# Antibody Fv recognition of the heme-degrading monooxygenase IsdG

The target is the heme-degrading monooxygenase IsdG from Listeriaceae: MIIVTNTIRIEPGFGERVIAQFTDGNASKNIADVEGFLGFELWHNQSAEEYEEVVVTSRWESDEAQKNWVKSKQFKEAHGRTKDTRHQKEQREGIISSSIDRYNVVHEQLPL

The starting Fv, with VH and VL each numbered sequentially, is: VH: QITLKESGPTLVKPTQTLTLTCTVSGFSVADSRIHWIRQPPGKALEWLGVIFLSGLKYYNAAFMSRLTITKDNSKNQVVLTMNNMDPVDTATYYCARGLLGPGDDTYWGQGTLVTVSS VL: DIQMTQSPSSLSASVGDRVTITCKASQDVNIKLAWYQQKPGKAPKLLIYDAELQATGVPDRFSGSGYGTDFTFTISSLQPEDIATYFCQQGNNIPLTFGQGTKLEIK

Folding the sequences together gives this model.
């Protein structure tokens, strides 16, 4: 099992707009039934004065499953990378930077 | 029509301060991030810095001790100030919008050549 | 800083040829990779954004692909007016960084 994080720095005041695109957009619908997808969370940190931070964390059965998703037509549609969707705005308004990290889950303790 | 235009001196002596003004039309600097970029003759583009909608600024670390970027929303202008000019700073200077995540909202000014020599 | 490395640095091809230029990022830039055309004495012109999307008004012969660190720019059938320098730009992280350029010439 792996976790993929996308850590997004955002101009102060734009965090809600960025979050809405993940919760209200095609990405949520397109990913729900993807093979090997185990779920995602959005983490929002507003403690810094110079930026807000949103972390998009997704969980996958394997590295291959996540890479297959990124190559898929459904992924491209969710991100406005097809002729039918490219006029839809990407979340560039307010975004300063993003960074993608990949983690193997080597231990998990769940409550009883 | 969206345009950006760089204006200022085209010749600067070593050690002097360069001041360039980016005047924009068709949009407001209050609603856009404005970048400064330079291109030495025959060389790659170098990003200098950006001023955000809020007035927050980020500079390239290689130049940050010499750079100041400011804006005036009422004049629709962004100003680059670069201290202690050297002949190696000879370049075409551009202002641009929409480079942090380029797209159909990306526009460049025509550029202005600044020569630094005695 | 994210270093952008282009290959080749120069290229000579005939009209009608397929031309391919590559760009490699030193760190993952996701899809935030743009391709520009620059003619002498002119500002850069955006051709491709988000790795594979054509900017408005750009001919269909220009295309891009890639994700993460490895990106490709293609001219499917080279035209005489395509003589220029082409370069990539990552737009994912500050400082923004550019490839060194590929000078394209017609044989």
């Amino acid at each position: 099992m792996i976790i993929v994080t996308n850590t997004i720095r955002i101009e102060p005041g734009f965090g809600e707009r960025v979050i809405a695109q993940f919760t209200d957009g095609n990405a949520s619908k397109n990913i729900a039934d993807v093979e090997g997808f185990l779920g995602f969370e959005l983490w929002h940190n507003q403690s810094a004065e110079e930026y807000e931070e949103v972390v998009v964390t997704s969980r996958w059965e394997s590295d291959e499953a996540q890479k297959n998703w990124v190559k898929s037509k459904q992924f491209k549609e969710a991100h406005g990378r097809t002729k039918d969707t490219r006029h839809q705005k990407e979340q560039r308004e307010g975004i300063i930077s993003s960074s993608i990290d990949r983690y193997n889950v080597v231990h998990e303790q769940l409550p009883l | 029509q969206i345009t950006l235009k760089e204006s200022g001196p085209t010749l600067v002596k070593p050690t002097q301060t360069l001041t360039l003004t980016c005047t924009v039309s068709g949009f407001s600097v209050a609603d856009s991030r404005i970048h400064w970029i330079r291109q030495p003759p025959g060389k790659a583009l170098e990003w200098l810095g950006v001023i955000f909608l809020s007035g927050l600024k980020y500079y390239n670390a290689a130049f940050m001790s010499r750079l100041t970027i400011t804006k005036d929303n009422s004049k629709n202008q962004v100003v680059l100030t670069m201290n202690n000019m050297d002949p190696v700073d000879t370049a075409t200077y551009y202002c641009a919008r929409g480079l942090l995540g380029p797209g159909d909202d990306t526009y460049w000014g025509q550029g202005t050549l600044v020569t630094v020599s005695s | 800083d994210i270093q952008m490395t282009q290959s080749p640095s120069s290229l000579s091809a005939s009209v009608g040829d397929r031309v391919t230029i590559t760009c490699k990022a030193s760190q993952d830039v996701n899809i935030k990779l743009a391709w520009y055309q620059q003619k002498p004495g002119k500002a850069p012109k955006l051709l491709i954004y988000d790795a594979e999307l054509q900017a408005t008004g750009v001919p269909d012969r220009f295309s891009g692909s890639g994700y993460g660190t490895d990106f490709t720019f293609t001219i499917s059938s080279l035209q005489p007016e395509d003589i220029a320098t082409y370069f990539c730009q990552q737009g994912n992280n500050i400082p923004l960084t550019f490839g060194q350029g590929t000078k394209l010439e017609i044989k």

All structures and binding changes described here come from computational prediction rather than laboratory measurement.

## 1. VH p.Tyr58His

With VH p.Tyr58His on the binder, predicted affinity roughly matches that of the starting design. In CDR-H2, the tyrosine only grazes target Glu50 and Ile96, and the smaller histidine still grazes Ile96. Such a marginal contact probably leaves little to lose. The starting design remains the running best.

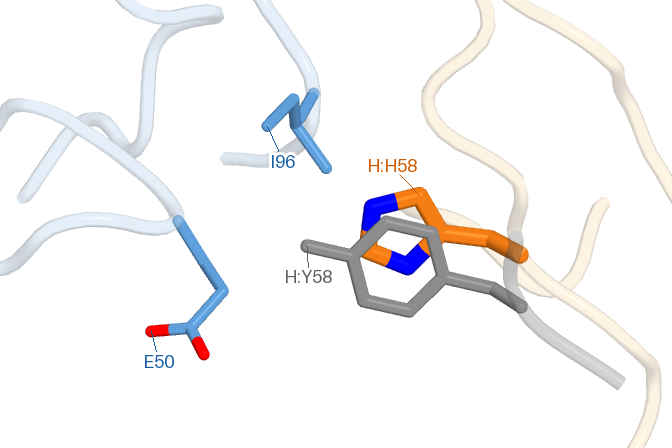
VH p.Tyr58His beside target Glu50 and Ile96, with the old side chain gray, the new one orange and target residues blue. Each close-up shows one of several predicted models, with close polar atoms joined by dashes; the text counts only contacts that most of the models share.

## 2. VH p.Tyr58His and p.Leu100Asp; VL p.Leu53Tyr and p.Asn92Tyr

Incorporating these four mutations is predicted to reduce affinity. Beforehand, VH Leu100 in CDR-H3 rests against target Ile96, VL Leu53 in CDR-L2 lies against target Arg81, and VL Asn92 in CDR-L3 hydrogen-bonds to target Ser98.

The variant cannot be placed reliably on the target, so its contacts are unknown. A carboxylate beside the nonpolar Ile96 could be costly, and either tyrosine could crowd its site, but their effects cannot be separated. None of the mutations is kept.

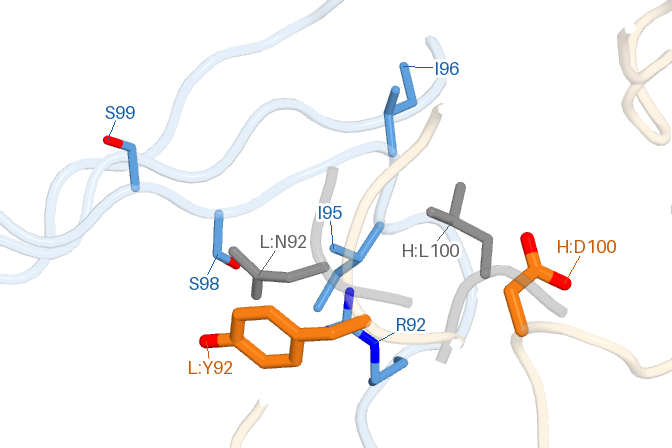
VL p.Asn92Tyr and VH p.Leu100Asp with target Arg92, Ile95, Ile96, Ser98 and Ser99.

## 3. VH p.Leu100Ile and p.Pro102Leu; VL p.Asn30Ser and p.Lys32Ala

This variant shows essentially unchanged binding in the prediction. In CDR-H3, packing of VH residue 100 against target Ile96 fades to a light touch, as does the hydrogen bond from the backbone of VH residue 102 to target Arg92. In CDR-L1, VL Ser30 scarcely reaches target Ile100, where the asparagine packs.

VL Ala32 makes no lasting contact, but the mutation removes a positive charge near target Arg92. Relief of repulsion may offset the looser contacts, or all four changes may matter little. The running best stands.

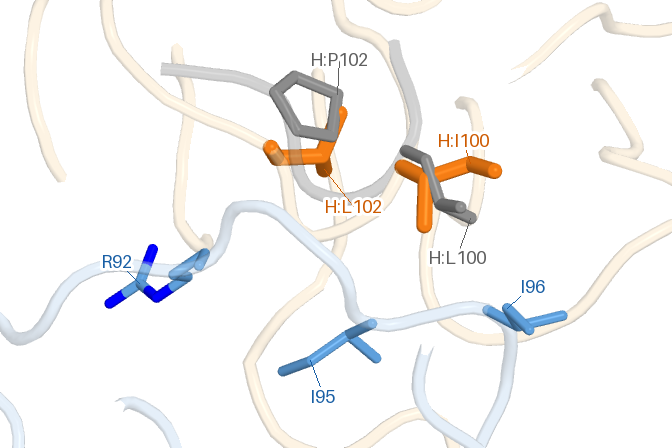
VH p.Leu100Ile and p.Pro102Leu with target Arg92, Ile95 and Ile96.

## 4. VH p.Asp105Trp

If VH p.Asp105Trp is made, binding to the target is expected to be poorer. The CDR-H3 aspartate forms a salt bridge with Arg92 in a target loop. Tryptophan replaces that small anion with a bulky neutral ring, and no dependable binding geometry emerges. Lost charge pairing, crowding or both may be responsible, and the aspartate stays.

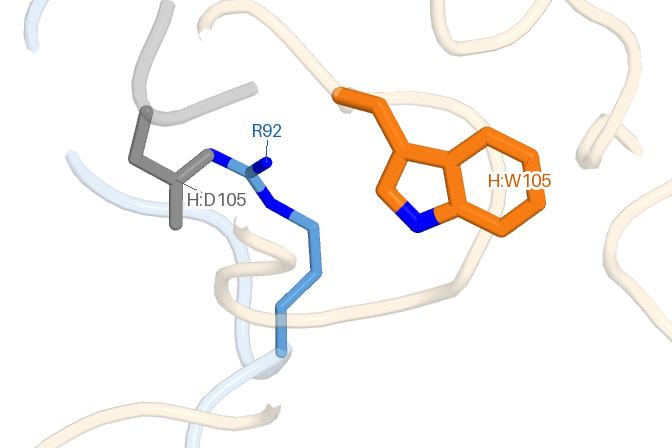
VH p.Asp105Trp near target Arg92, with the variant laid onto the earlier design's pose.

## 5. VH p.Arg33Asp

If the binder takes on VH p.Arg33Asp, its engagement with the target is predicted to be impaired. From CDR-H1, the arginine hydrogen-bonds to the backbone of target Arg92 and Ile95. Aspartate is much shorter and cannot donate hydrogen bonds to backbone carbonyls, which may explain why the variant finds no well-defined position on the target. The arginine is retained.

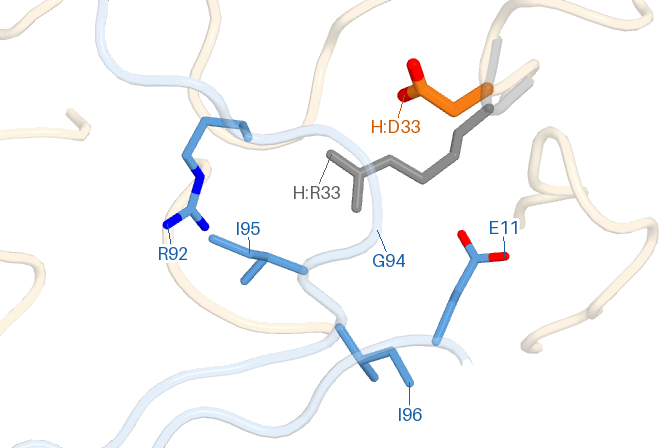
VH p.Arg33Asp with target Glu11, Arg92, Gly94, Ile95 and Ile96.

## 6. VH p.Leu100Gln

One would expect the VH p.Leu100Gln variant, compared with the running best, to bind the target more tightly. Leucine packs against target Ile96, whereas glutamine hydrogen-bonds to the backbone of this strand residue. Nearby, VH Pro102 gains packing against target Lys89.

Even a hydrophobic residue offers polar main-chain atoms, and a flexible, neutral amide appears well suited to reach them here. This variant becomes the running best.

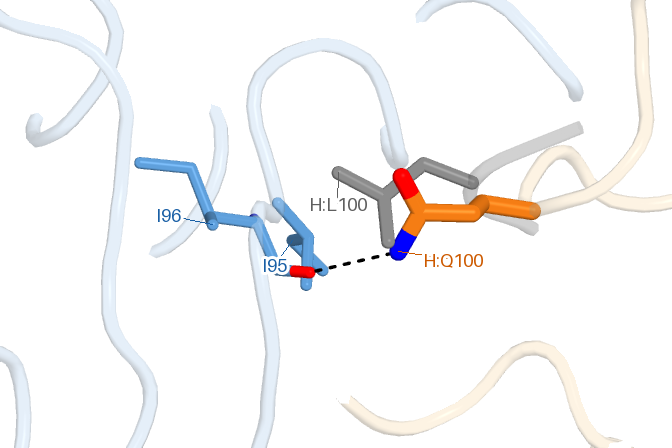
VH p.Leu100Gln with target Ile95 and Ile96.

## 7. VH p.Leu53Met; VL p.Ile31Val, p.Asp50Ser and p.Asn92Ser

With these four mutations on the binder, predicted affinity decreases relative to the running best. Before the change, VL Ile31 packs against target His79 and Arg81, and VL Asn92 hydrogen-bonds to target Ser98 through both side chain and backbone. VH Leu53 merely brushes target Glu11 and Phe14, as VL Asp50 does target Arg81.

All three VL side chains become smaller, which could weaken packing and hydrogen bonding together. The modelled complex is too uncertain to confirm this or single out a mutation, and the set is dropped.

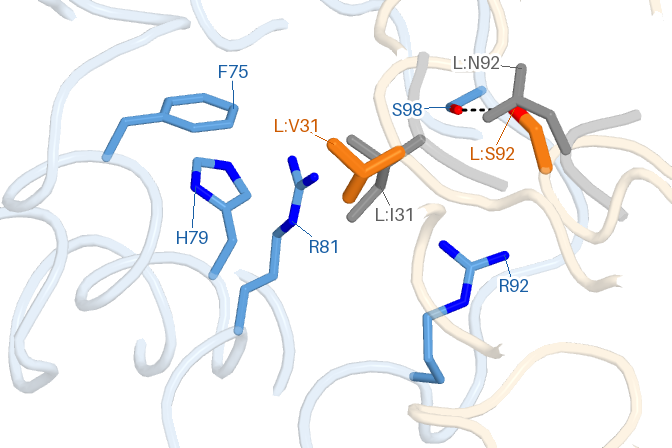
VL p.Asn92Ser and p.Ile31Val with target Phe75, His79, Arg81, Arg92 and Ser98.

## 8. VH p.Pro102Leu

The VH p.Pro102Leu variant shows about the same predicted binding. The proline sits against target Lys89 and Arg92, while leucine only skims Lys89. Neither this packing nor the rigidity of the proline ring seems essential to CDR-H3. The running best keeps its proline.

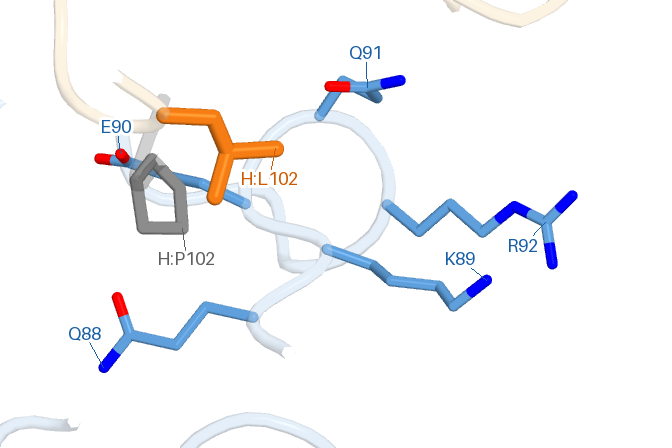
VH p.Pro102Leu beside the target segment from Gln88 to Arg92.

## 9. VL p.Asp50Gly

If VL p.Asp50Gly is made, binding is predicted to be poorer. The CDR-L2 aspartate has only a glancing contact with target Arg81. Glycine forms a hydrogen bond to that residue through its own backbone, while VH Pro102 loses its packing against target Lys89.

This exchange does not clearly explain the decline, although glycine might make the loop less ordered. The aspartate is kept.

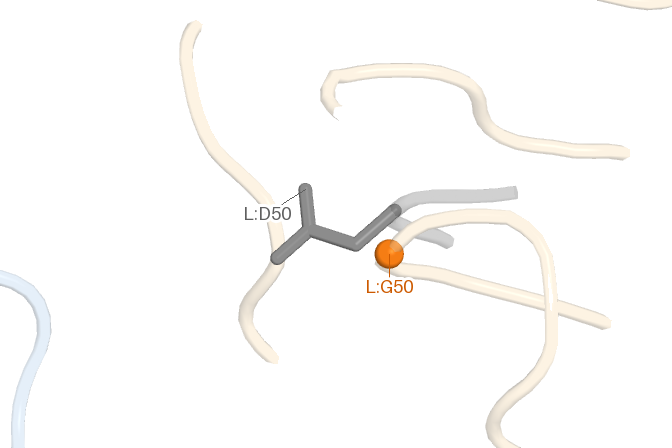
Close-up of VL p.Asp50Gly, with no target residue near enough to be drawn.

## 10. VL p.Glu52Asp

Incorporating VL p.Glu52Asp is expected to leave affinity about where it is. The CDR-L2 glutamate forms salt bridges with target Lys76 and Arg81, whereas aspartate, one methylene shorter, hardly reaches Arg81. Elsewhere, the backbone of VL Ile94 gains a hydrogen bond to target Ser97.

That bond may compensate, or the salt bridges may contribute little, as is common when water competes for charged groups. The mutation is not carried forward.

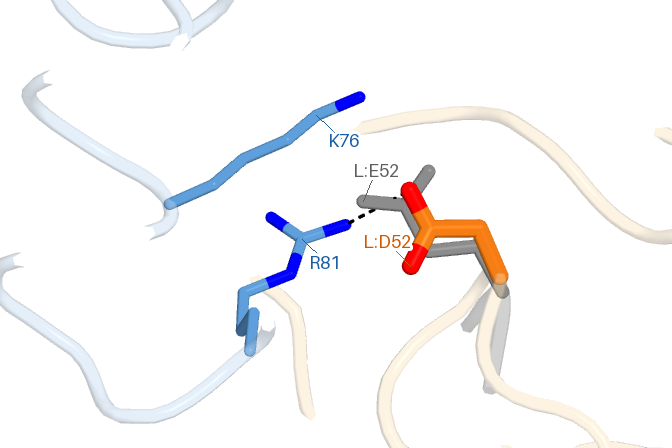
VL p.Glu52Asp with target Lys76 and Arg81.

## 11. VL p.Asp28Asn

If the binder takes on VL p.Asp28Asn, its modelled engagement with the target is largely preserved. At this CDR-L1 position, both residues pack against target Ile100, suggesting that the contact does not depend on charge.

Elsewhere, VH Leu53 settles against target Phe14, and the backbones of VH Gln100 and VL Ile94 gain hydrogen bonds to target Arg92 and Ser97, respectively. VL Asn92 loses its main-chain pairing with target Ser98. These shifts bring no evident net benefit, and the running best is unchanged.

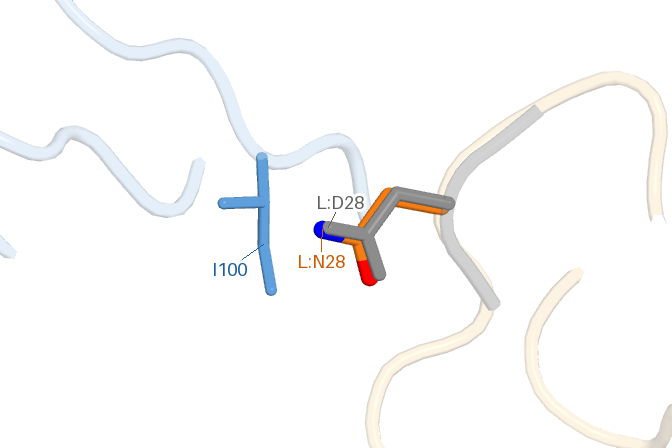
VL p.Asp28Asn with target Ile100.

## 12. VL p.Ile31Phe

One would expect the VL p.Ile31Phe variant to bind more tightly than the running best. The CDR-L1 isoleucine lies against target His79 and Arg81. Phenylalanine keeps the Arg81 contact and reaches Phe75 in a target helix, while the backbone of VH Gly101 gains a hydrogen bond to target Arg92.

A broad aromatic ring can pack against both another ring and an arginine side chain, so it plausibly fills this site more fully. The mutation joins VH p.Leu100Gln in the running best.

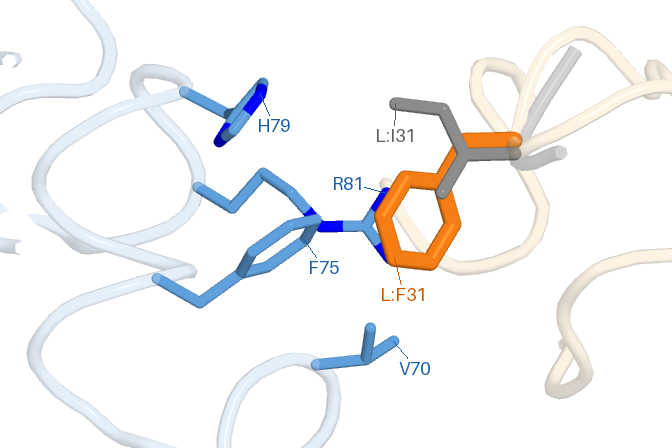
VL p.Ile31Phe with target Val70, Phe75, His79 and Arg81.

## 13. VH p.Phe52Tyr

With VH p.Phe52Tyr on the binder, predicted affinity falls far below that of the running best. The CDR-H2 phenylalanine packs against target Glu11 and Ile96, but the tyrosine variant yields no trustworthy arrangement of the complex.

The two side chains differ only by a hydroxyl. One possible reading is that the ring sits too snugly to accept it, or that it would be buried without a hydrogen-bonding partner. Phenylalanine stays.

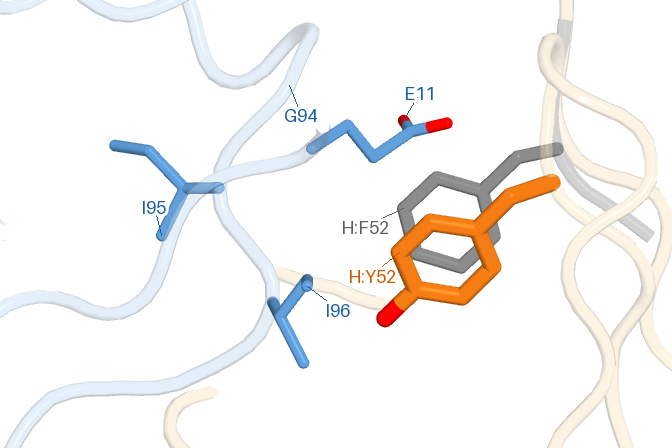
VH p.Phe52Tyr with target Glu11, Gly94, Ile95 and Ile96.

## 14. VL p.Asn30Ile

Incorporating VL p.Asn30Ile is predicted to boost affinity. Both CDR-L1 residues pack against Ile100 on a target strand, but isoleucine meets it with hydrocarbon instead of a polar amide, probably a better chemical match.

Elsewhere, VL Glu52 gains packing against target Lys76, and VH Gly101 loses its backbone hydrogen bond to target Arg92, which therefore seems dispensable. The variant becomes the running best.

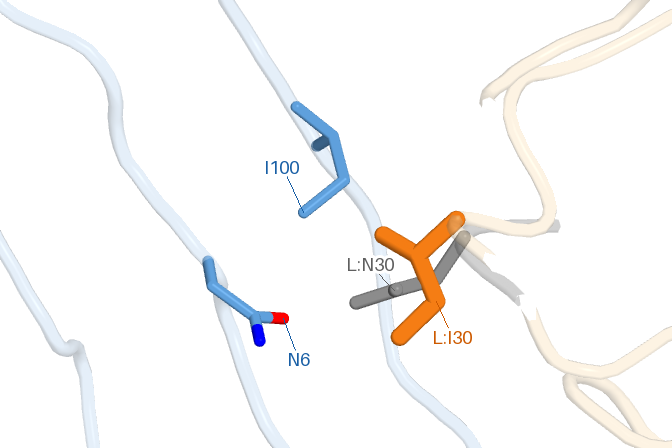
VL p.Asn30Ile with target Asn6 and Ile100.

## 15. VH p.Ser54Arg

The VH p.Ser54Arg variant shows little change in computed binding. The CDR-H2 serine hydrogen-bonds to target Glu11. Arginine instead bonds to the backbone of target Pro12 and lies against Phe14, but brings its positive charge close to target Arg17. The new contacts may be cancelled by repulsion and the lost Glu11 bond. Serine is retained.

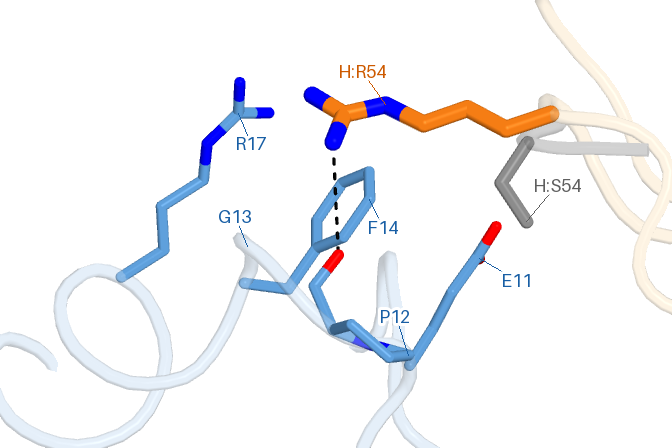
VH p.Ser54Arg with target Glu11, Pro12, Gly13, Phe14 and Arg17.

## 16. VL p.Phe31Ser

If VL p.Phe31Ser is made, binding is expected to be much poorer. In the running best, the ring packs against target Phe75, His79 and Arg81, whereas serine only grazes Arg81. VL Asp50 also loses the backbone hydrogen bond to target Arg81 and the salt bridge with target Arg92 that it makes at this stage, and VH Leu53 no longer packs against target Glu93.

Together with variant 12, this suggests that a large nonpolar surface at VL position 31 anchors the interface. Phenylalanine is kept.

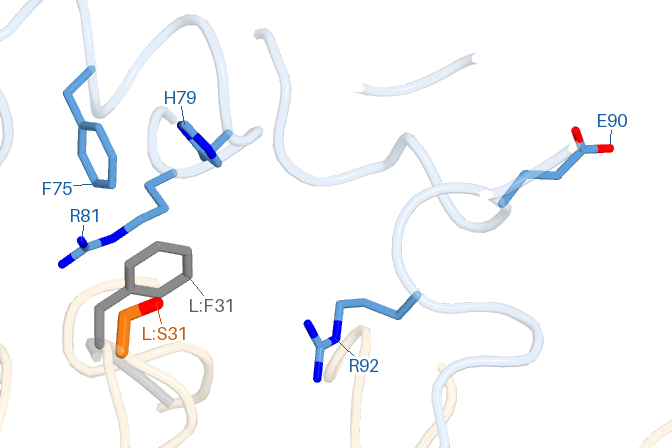
VL p.Phe31Ser with target Phe75, His79, Arg81, Glu90 and Arg92.

## 17. VH p.Leu53Val and p.Tyr58Val; VL p.Asn92Ile and p.Asn93Ser

If the binder takes on these four mutations, its engagement with the target is predicted to be enhanced. In CDR-L3, VL Ile92 gives up the asparagine's side-chain hydrogen bonds but keeps the main-chain pairing with target Ser98, and it packs against Ser98 and Ile100. VL Ser93 hydrogen-bonds to target Ser97, replacing the asparagine's packing there and its bond to the Ser98 backbone.

In CDR-H2, VH Val53 loses the leucine's contact with target Glu93. VH Val58 only brushes target Ile96, against which the tyrosine packs in the running best, while VH Leu56 gains packing on that residue.

Added nonpolar contact along the target strand is a plausible source of the gain, but no mutation is tested alone. The amide of VL Asn92 appears replaceable, so its loss need not explain variants 2 and 7. All four mutations are carried forward.

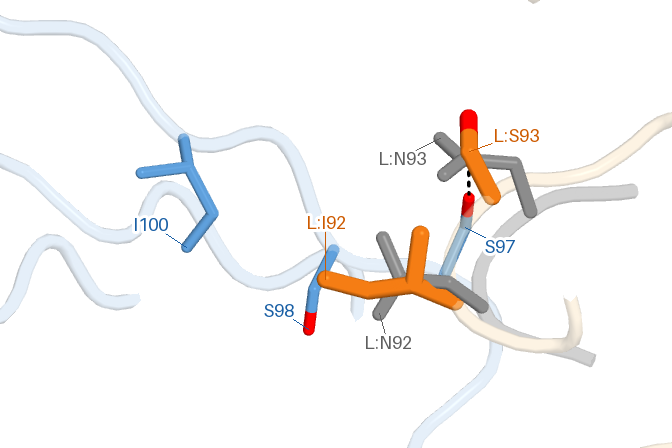
VL p.Asn92Ile and p.Asn93Ser with target Ser97, Ser98 and Ile100.

## The resulting design

Variant 17 is the best overall, with far better predicted binding than the starting Fv and a confidently modelled interface. It carries VH p.Leu53Val, p.Tyr58Val and p.Leu100Gln together with VL p.Asn30Ile, p.Ile31Phe, p.Asn92Ile and p.Asn93Ser.

Its sequence is: VH: QITLKESGPTLVKPTQTLTLTCTVSGFSVADSRIHWIRQPPGKALEWLGVIFVSGLKVYNAAFMSRLTITKDNSKNQVVLTMNNMDPVDTATYYCARGLQGPGDDTYWGQGTLVTVSS VL: DIQMTQSPSSLSASVGDRVTITCKASQDVIFKLAWYQQKPGKAPKLLIYDAELQATGVPDRFSGSGYGTDFTFTISSLQPEDIATYFCQQGISIPLTFGQGTKLEIK

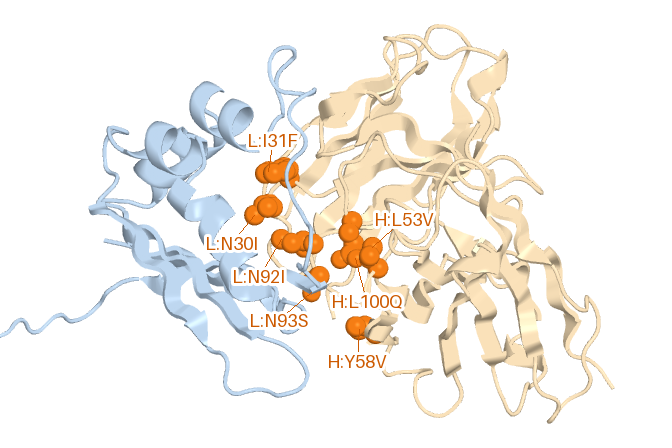
The whole final complex, with the target pale blue, the binder pale orange and side chains that differ from the start as orange spheres.

## What IsdG asks of a binder

The predictions favor phenylalanine at two positions: VL 31, against target Phe75, His79 and Arg81, and VH 52, against target Glu11 and Ile96. Along the target stretch from Arg92 to Ile100, they favor long polar side chains that reach the backbone, VH Arg33 and Gln100, and a hydrophobic VL Ile30 against target Ile100. VL Ile92 and Ser93 also suit this stretch, though the evidence comes only from a combined change.

The predictions argue against a small polar residue at VL 31, a ring hydroxyl at VH 52, charge reversal at VH 33, tryptophan in place of VH Asp105 and glycine in place of VL Asp50. They allow more latitude at VH 54, 58 and 102 and at VL 28 and 52, where the single mutations tried make little difference.